A glutamate in an acidic loop is the landmark of this binding site, which also spans a helix and several strands of a glutaredoxin domain-containing protein from Chloroflexota.

The target sequence is: MITVFTHPECEYSKMLIDDLEESGENFQNIDLLVDPEFWNSVENVCKGNRMTPLTVYEDGSHQVGYNGVASKF

The starting antibody Fv is: VH: EVQLVQSGAEVKKPGASVKVSCKASGYTFTGHYIHWVRQAPGQGLEWIGGIYPESGLTFYRRKFQGRVTMTADTSTSTVYMELSSLRSEDTAVYYCARVDSRNAAADYWGQGTLVTVSS VL: DVQVTQSPSSLSASVGDRVTITCRSSESLLDSNGTNRLSWYLHKPGKAPQLLIYEASNRASGVPDRFSGSGSGTDFTLTISSLQPEDFATYYCQQRLELVQTFGQGTKVEIK

Folding the sequences together gives this model.
Amino acid sequence: MITVFTHPECEYSKMLIDDLEESGENFQNIDLLVDPEFWNSVENVCKGNRMTPLTVYEDGSHQVGYNGVASKF
Amino acid sequence: EVQLVQSGAEVKKPGASVKVSCKASGYTFTGHYIHWVRQAPGQGLEWIGGIYPESGLTFYRRKFQGRVTMTADTSTSTVYMELSSLRSEDTAVYYCARVDSRNAAADYWGQGTLVTVSS
Amino acid sequence: DVQVTQSPSSLSASVGDRVTITCRSSESLLDSNGTNRLSWYLHKPGKAPQLLIYEASNRASGVPDRFSGSGSGTDFTLTISSLQPEDFATYYCQQRLELVQTFGQGTKVEIK
């Protein structure tokens, strides 16, 4: 299952979630405001930066941002 | 052949930290998750967390957040799990396991590392 | 987190018996590709766990034909068609749907 790391203050996170819901794809959303301990996971991928959204695929590949843009915290 | 070889047994006092190593061979190290699982005496298997060595992605079970750190050294094909603020209930055999990239199952396991926490 | 619960917690059986262990998930483990994200493991004292079944029903390499997995969604079963002396072990199901994974509490199988 795809895992997305999102923040409610991030418009790109909302856009990504809307696309995933519309496509009907199963995904896990990790809301970083609700579960701030997962910022560690994002920071490890993003070279210490807090960037959302972050998408992690089952094969271990990842994508930072939505259409090439991300929020930085 | 795929092998995961773990560091030797450790004895620690409460409040200390332990760092267990897991050296991988026989496959493309960076292309697979490594998970850590423990078993305390008389208990079942308990999943701790995982790491994807290529990206450095880590993810931990909530009860271990703040106490566990997983790292990878791609030059030696080695993963480390460090558990801090040890308590007696952390006494367990700790296993590393490779996750198959196709089916997401833990198909190869290390031999286990006994960590004993006693005063 | 998705929880998985096994039944029974333990059982005793004779060599040659058919053994059935169940695993129930708090949420469906069926992904959008039609794959059930459940694995079964065997664990013997003093040895590393061994993968038996992946994706609910597929035997891992080298696992004897007497082991089979079935079920979908929330209800899964591991069956040993004819119990052998070497099958004395504790068996675990594991959900692998979410990033954070969980094991069942285990089922200890003892040979009479």
């Amino acid at each position: 299952m795809i895992t997305v790391f999102t923040h409610p203050e991030c418009e790109y996170s909302k856009m990504l979630i809307d696309d995933l819901e519309e496509s009907g794809e199963n995904f896990q959303n990790i809301d970083l405001l609700v579960d701030p301990e997962f910022w560690n996971s994002v920071e490890n991928v993003c070279k210490g930066n807090r960037m959302t959204p972050l998408t992690v695929y089952e094969d271990g590949s990842h994508q930072v941002g939505y259409n090439g843009v991300a929020s930085k915290f | 052949e795929v092998q995961l070889v773990q560091s030797g047994a450790e004895v620690k006092k409460p409040g200390a930290s332990v760092k267990v190593s897991c050296k991988a061979s026989g496959y493309t190290f960076t292309g697979h998750y490594i998970h850590w699982v423990r078993q305390a005496p008389g208990q079942g298997l308990e999943w701790i967390g995982g790491i994807y060595p290529e990206s450095g992605l880590t993810f931990y079970r909530r009860k271990f957040q703040g106490r566990v750190t997983m790292t990878a050294d791609t030059s030696t094909s080695t993963v480390y799990m460090e558990l801090s603020s040890l308590r007696s209930e952390d006494t367990a055999v700790y296993y590393c396991a490779r996750v198959d990239s196709r089916n997401a199952a833990a198909d190869y396991w290390g031999q286990g590392t006994l960590v004993t926490v006693s005063s | 987190d998705v929880q998985v619960t096994q039944s029974p917690s333990s059982l005793s059986a004779s060599v040659g018996d058919r053994v059935t262990i169940t695993c129930r998930s708090s949420e469906s483990l069926l992904d959008s590709n039609g794959t059930n994200r459940l694995s079964w493991y065997l664990h013997k004292p003093g040895k590393a766990p061994q993968l038996l079944i992946y994706e609910a029903s597929n035997r891992a390499s080298g696992v004897p034909d007497r082991f089979s997995g079935s079920g979908s969604g929330t209800d899964f079963t591991l069956t040993i068609s004819s119990l052998q002396p070497e099958d004395f072990a504790t068996y675990y199901c594991q959900q692998r749907l979410e990033l954070v994974q969980t094991f069942g509490q285990g089922t200890k199988v003892e040979i009479k």

Every structure and effect described here comes from computational prediction, not measurement. Antibody residues are marked VH or VL and numbered sequentially along each chain; unmarked residues are the target's. Each design modifies the baseline, the best design so far, and is compared with it.

## VH Gly56 and VL Leu99

VH Gly56 grazes Asn44, while VL Leu99 rests against Thr3 and makes a backbone hydrogen bond to Gln28. True or false: changing both to Gln leaves binding about equal?

False; predicted binding is far worse, with no reliable pose. Either substitution could be responsible.

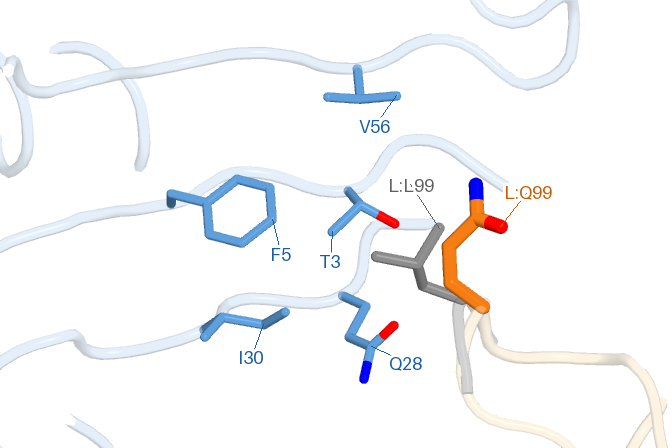
VL Leu99 to Gln near Thr3, Phe5 and Gln28, with the old side chain gray, the new one orange and target residues blue. The close-ups each come from a single predicted structure, whose polar contacts are dashed; the text follows the consensus of the predictions, so the two can differ.

## VH Tyr33 and VL Arg37

VH Tyr33 lies against Gly60, and VL Arg37 forms a salt bridge with the loop glutamate, Glu58. Does VH Tyr33 to Ser with VL Arg37 to His improve binding?

No, computed binding falls sharply and the pose becomes uncertain. The lost ring, the lost charge or both may be the cause.

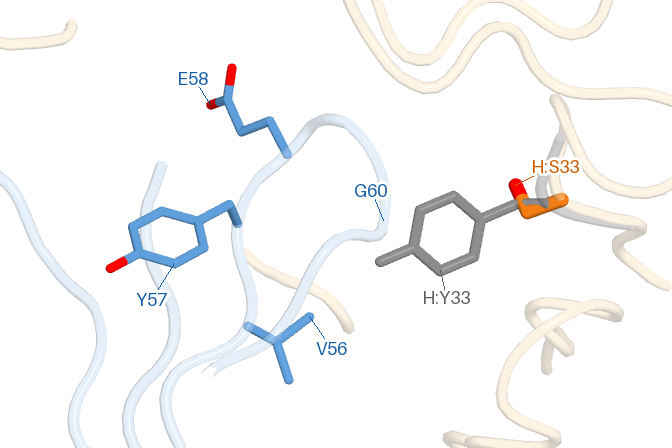
VH Tyr33 to Ser, overlaid on the earlier pose beside Tyr57, Glu58 and Gly60.

## VH Thr58

In CDR-H2, VH Thr58 hydrogen-bonds to the target helix, reaching Ser41 with its backbone and Asn44 with its side chain. What happens with VH Thr58 to Ser?

Predicted binding gets much weaker, and no dependable pose emerges. Serine keeps the hydroxyl, so threonine's branched shape probably matters.

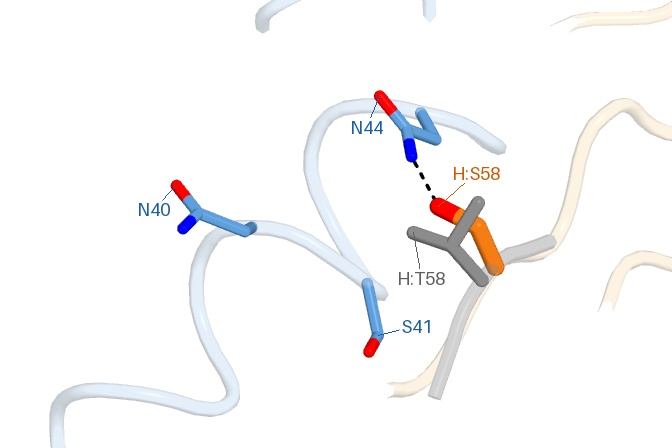
VH Thr58 to Ser beside Asn40, Ser41 and Asn44.

## VH Thr58 and VH Phe59

Next to the helix-bonding VH Thr58, VH Phe59 brushes Ser41. Is VH Thr58 to Leu with VH Phe59 to Thr likely to hurt?

Yes, modelled binding suffers badly, leaving no clear pose. Leucine cannot make the side-chain bond to Asn44, though the neighboring substitution may share the blame.

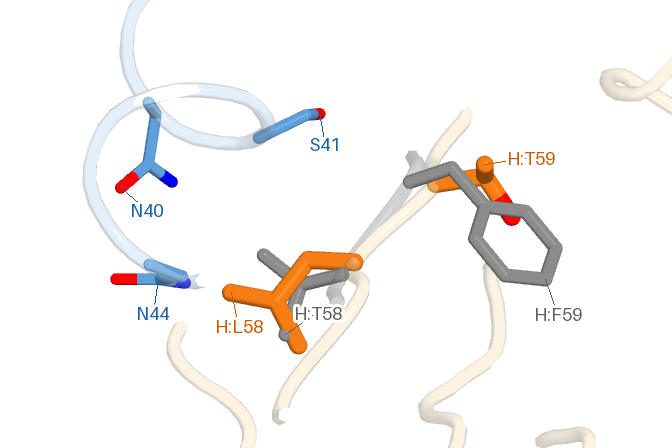
VH Thr58 to Leu and VH Phe59 to Thr, overlaid on the earlier pose near Ser41 and Asn44.

## VH Ser101

In CDR-H3, VH Ser101 just reaches Asp59. Is it true that VH Ser101 to Lys leaves binding much the same?

No, predicted binding is better, and the substitution joins the baseline. Lysine also only grazes Asp59, so direct contacts do not explain the gain; longer-range attraction to the acidic loop might.

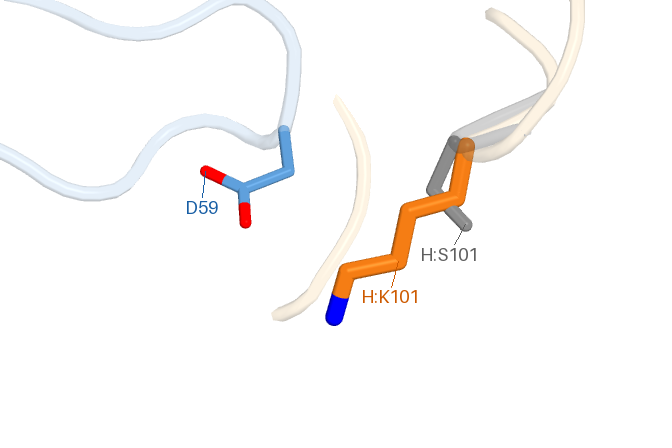
VH Ser101 to Lys near Asp59.

## VH Leu57

VH Leu57 nestles against Ser41, Val45 and Val56. Does VH Leu57 to Val strengthen binding?

No, computed binding is far weaker, without a trustworthy pose. The shorter valine probably cannot fill this largely hydrophobic patch between helix and strand.

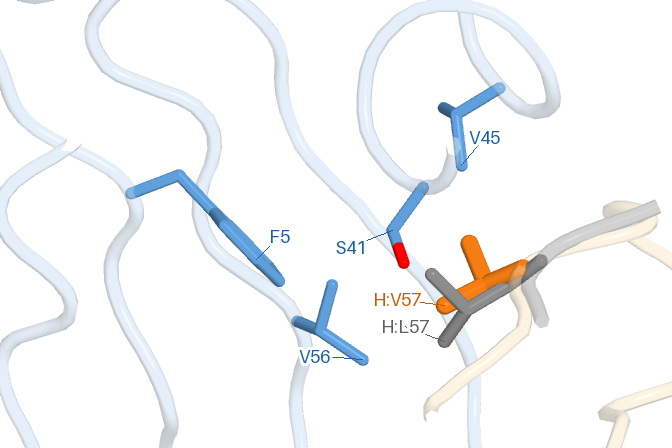
VH Leu57 to Val among Phe5, Ser41, Val45 and Val56.

## VH Thr58 and VL Val100

VH Thr58 bonds to Ser41 and Asn44, while VL Val100 leans on Phe38. What follows from VH Thr58 to Val with VL Val100 to Tyr?

Predicted binding weakens. VH Val58 keeps the Ser41 bond but loses the one to Asn44. VL Tyr100 merely brushes Gln28, and VH Gln65 now meets Phe38. Valine's threonine-like branching may help preserve the pose, but the cost of each substitution cannot be separated.

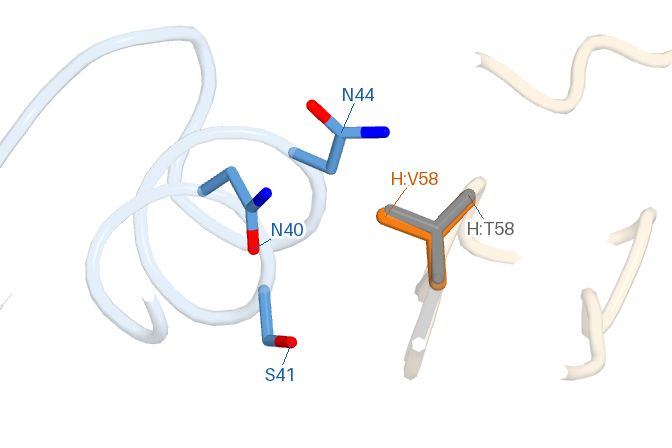
VH Thr58 to Val beside Asn40, Ser41 and Asn44.

## VL Asp31

In CDR-L1, VL Asp31 sits close to Glu58, which is also negative. Would VL Asp31 to Asn harm the interaction?

No, it is predicted to help, and it enters the baseline. VL Asn31 lightly touches Met1, Asn26 and Glu58, and VL Ser32 gains a hydrogen bond to Asn26. A neutral amide of similar size likely relieves the repulsion.

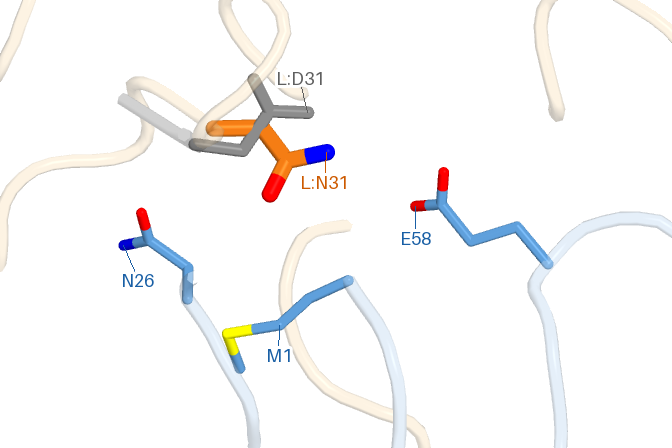
VL Asp31 to Asn near Met1, Asn26 and Glu58.

## VL Ser32

VL Ser32 sits against Asn26, hydrogen-bonding to its backbone and side chain. True or false: VL Ser32 to Arg binds about equally well?

False; modelled binding is worse. Arginine spreads over Gly24, Glu25 and Asn26 and bonds to the Gly24 backbone, but only its own backbone still bonds to Asn26. A small hydroxyl seems to suit this loop better than a long, flexible side chain.

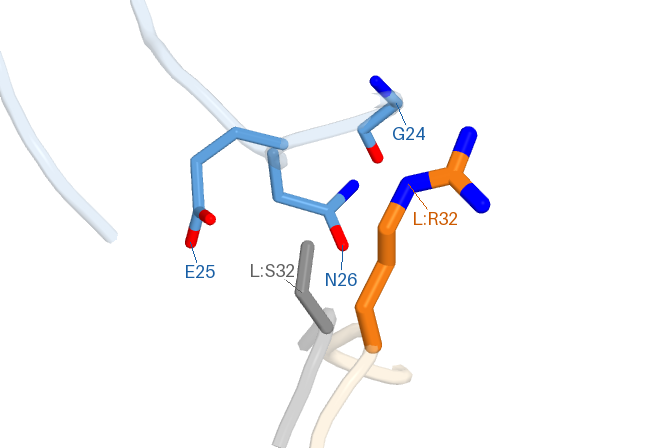
VL Ser32 to Arg beside Gly24, Glu25 and Asn26.

## VH Ser55

VH Ser55 skims Asn44, Val45 and His62. Does VH Ser55 to Gly improve binding?

No, predicted binding drops steeply. Glycine loses the light touch on His62, and VH Gly56 gains a backbone bond to Asn44. VH Tyr33 loses a hydrogen bond that it makes to the Tyr57 backbone in the baseline. Consecutive glycines may loosen CDR-H2, though the contacts hardly explain so large a drop.

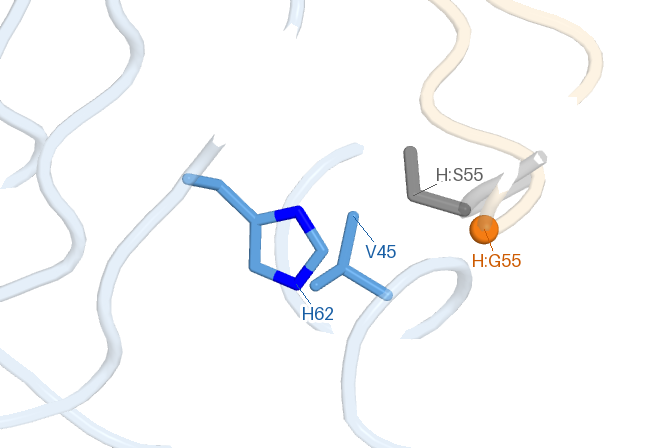
VH Ser55 to Gly near Val45 and His62.

## VL Leu99

In CDR-L3, VL Leu99 meets the target strands at Thr3 and Gln28. What does VL Leu99 to Tyr do?

Computed binding becomes much weaker, with no credible pose. As glutamine also appears in a weaker design, this spot probably prefers a nonpolar side chain of moderate size.

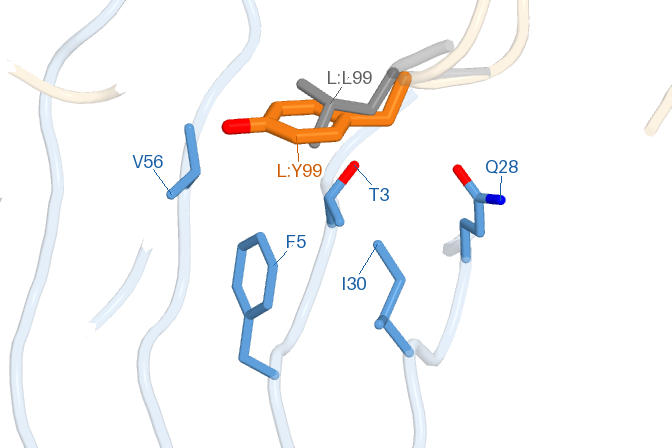
VL Leu99 to Tyr among Thr3, Phe5, Gln28, Ile30 and Val56.

## VH Tyr33

VH Tyr33 covers Gly60 and bonds to the Tyr57 backbone. Is VH Tyr33 to Met likely to hurt?

Yes, the predicted loss is large. Methionine only grazes Asp59 and Gly60, and a new hydrogen bond from VL Asn31 to Glu58 does not compensate. Tyrosine apparently suits this loop by combining a flat ring with a hydroxyl.

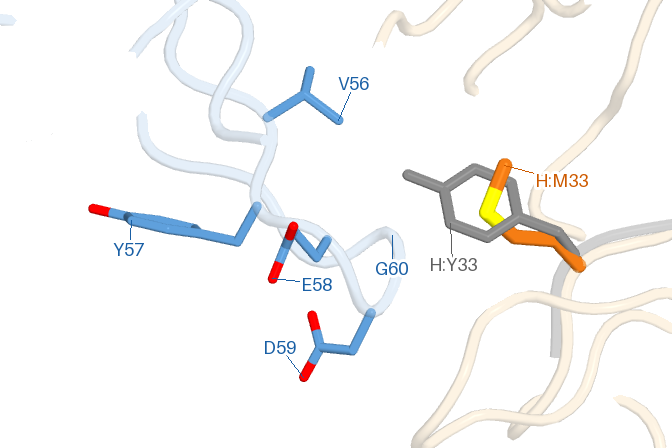
VH Tyr33 to Met near Tyr57, Asp59 and Gly60.

## VL Ser32 again

VL Ser32 still holds its hydrogen bonds to Asn26. True or false: VL Ser32 to Thr binds about as well as the baseline?

True, by prediction, and the baseline keeps serine. Threonine rests against Glu25 and Asn26, retains the backbone bond to Asn26 and directs its hydroxyl to Glu25. The new contacts plausibly offset the lost ones.

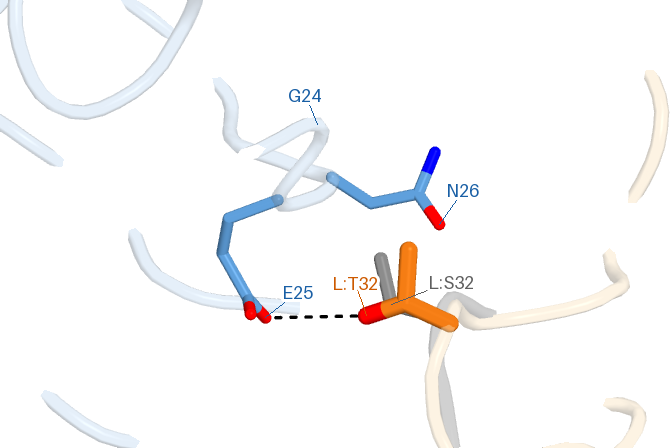
VL Ser32 to Thr beside Gly24, Glu25 and Asn26.

## VH Gly56 and VH Lys101

VH Gly56 makes faint contact with Asn44, as VH Lys101 does with Asp59. Does VH Gly56 to Thr with VH Lys101 to Asn help?

No, modelled binding is worse, although VH Thr56 adds hydrogen bonds to Asn44. VH Asn101 brushes Glu58 and Asp59. Either the lost positive charge or strain from replacing glycine could outweigh the added bonds.

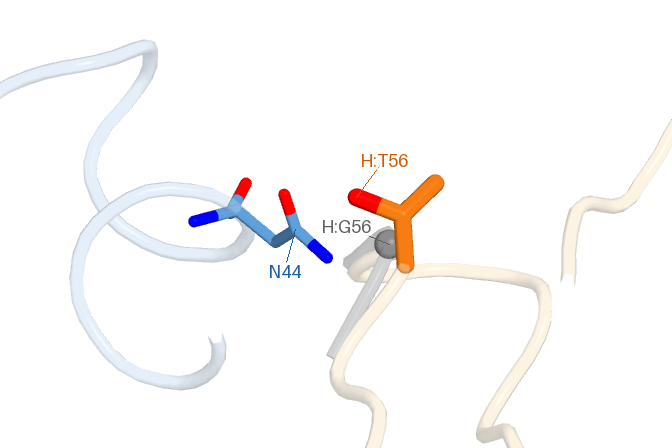
VH Gly56 to Thr beside Asn44.

## VH Leu57 and VL Arg96

VH Leu57 contacts Ser41, Val45 and Val56, whereas VL Arg96 has no consistent partner on the target. What happens with VH Leu57 to Phe plus VL Arg96 to Thr?

Predicted binding improves, and both join the baseline. VH Phe57 keeps leucine's contacts and also reaches Phe5, while VL Thr96 grazes Glu58. Fuller hydrophobic packing is a plausible reason, but neither substitution is tested alone.

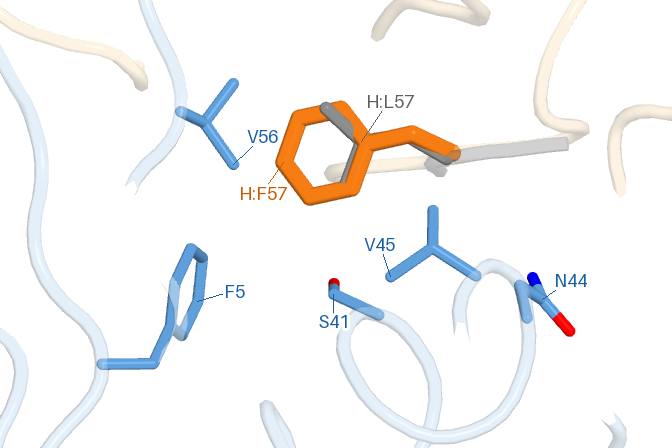
VH Leu57 to Phe among Phe5, Ser41, Val45 and Val56.

## VH Thr58 again

VH Thr58 retains its bonds to Ser41 and Asn44. Would VH Thr58 to Lys damage the interaction?

Yes, computed binding is far worse, with no settled pose. Long, charged lysine probably fits poorly where compact threonine meets the helix.

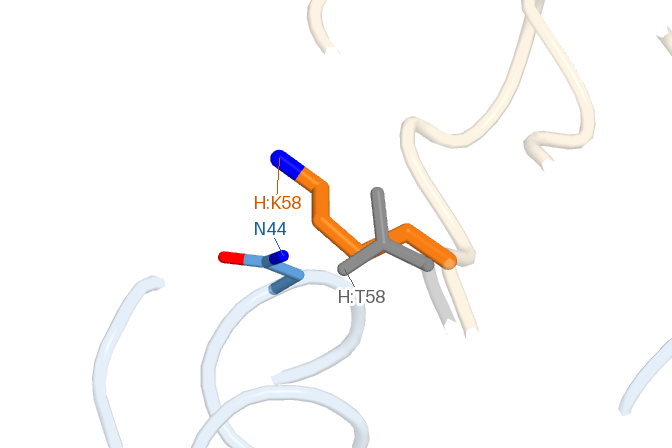
VH Thr58 to Lys, overlaid on the earlier pose beside Asn44.

## What the target wants

The best design overall carries VH Leu57 to Phe, VH Ser101 to Lys, VL Asp31 to Asn and VL Arg96 to Thr, and is predicted to bind far better than the start.

Its sequence is: VH: EVQLVQSGAEVKKPGASVKVSCKASGYTFTGHYIHWVRQAPGQGLEWIGGIYPESGFTFYRRKFQGRVTMTADTSTSTVYMELSSLRSEDTAVYYCARVDKRNAAADYWGQGTLVTVSS VL: DVQVTQSPSSLSASVGDRVTITCRSSESLLNSNGTNRLSWYLHKPGKAPQLLIYEASNRASGVPDRFSGSGSGTDFTLTISSLQPEDFATYYCQQTLELVQTFGQGTKVEIK

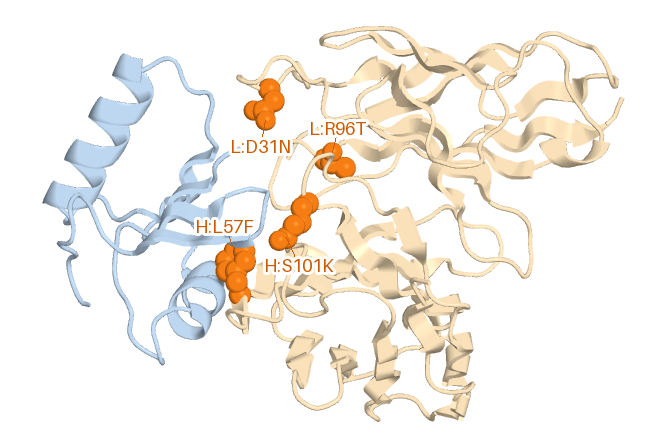
The final complex, with the target pale blue, the antibody pale orange and side chains that differ from the start as orange spheres.

Along the helix and strands, the predictions favor threonine at VH 58, for its branching and its bond to Asn44, and a large hydrophobic side chain at VH 57. They also favor leucine at VL 99 against Thr3. VL Val100 on Phe38 and the salt bridges from VH Arg62 to Asp35 and Glu37 persist, though neither residue is tested alone.

At the acidic loop, they favor tyrosine at VH 33, a neutral amide at VL 31 and lysine at VH 101, with VL Arg37 still paired to Glu58. Beside Asn26, they accept serine or threonine at VL 32.

They argue against negative charge at VL 31, a shorter side chain at VH 57, glycine at VH 55, and bulky replacements at VL 32 or VL 99. An added hydrogen bond is no guarantee of stronger predicted binding.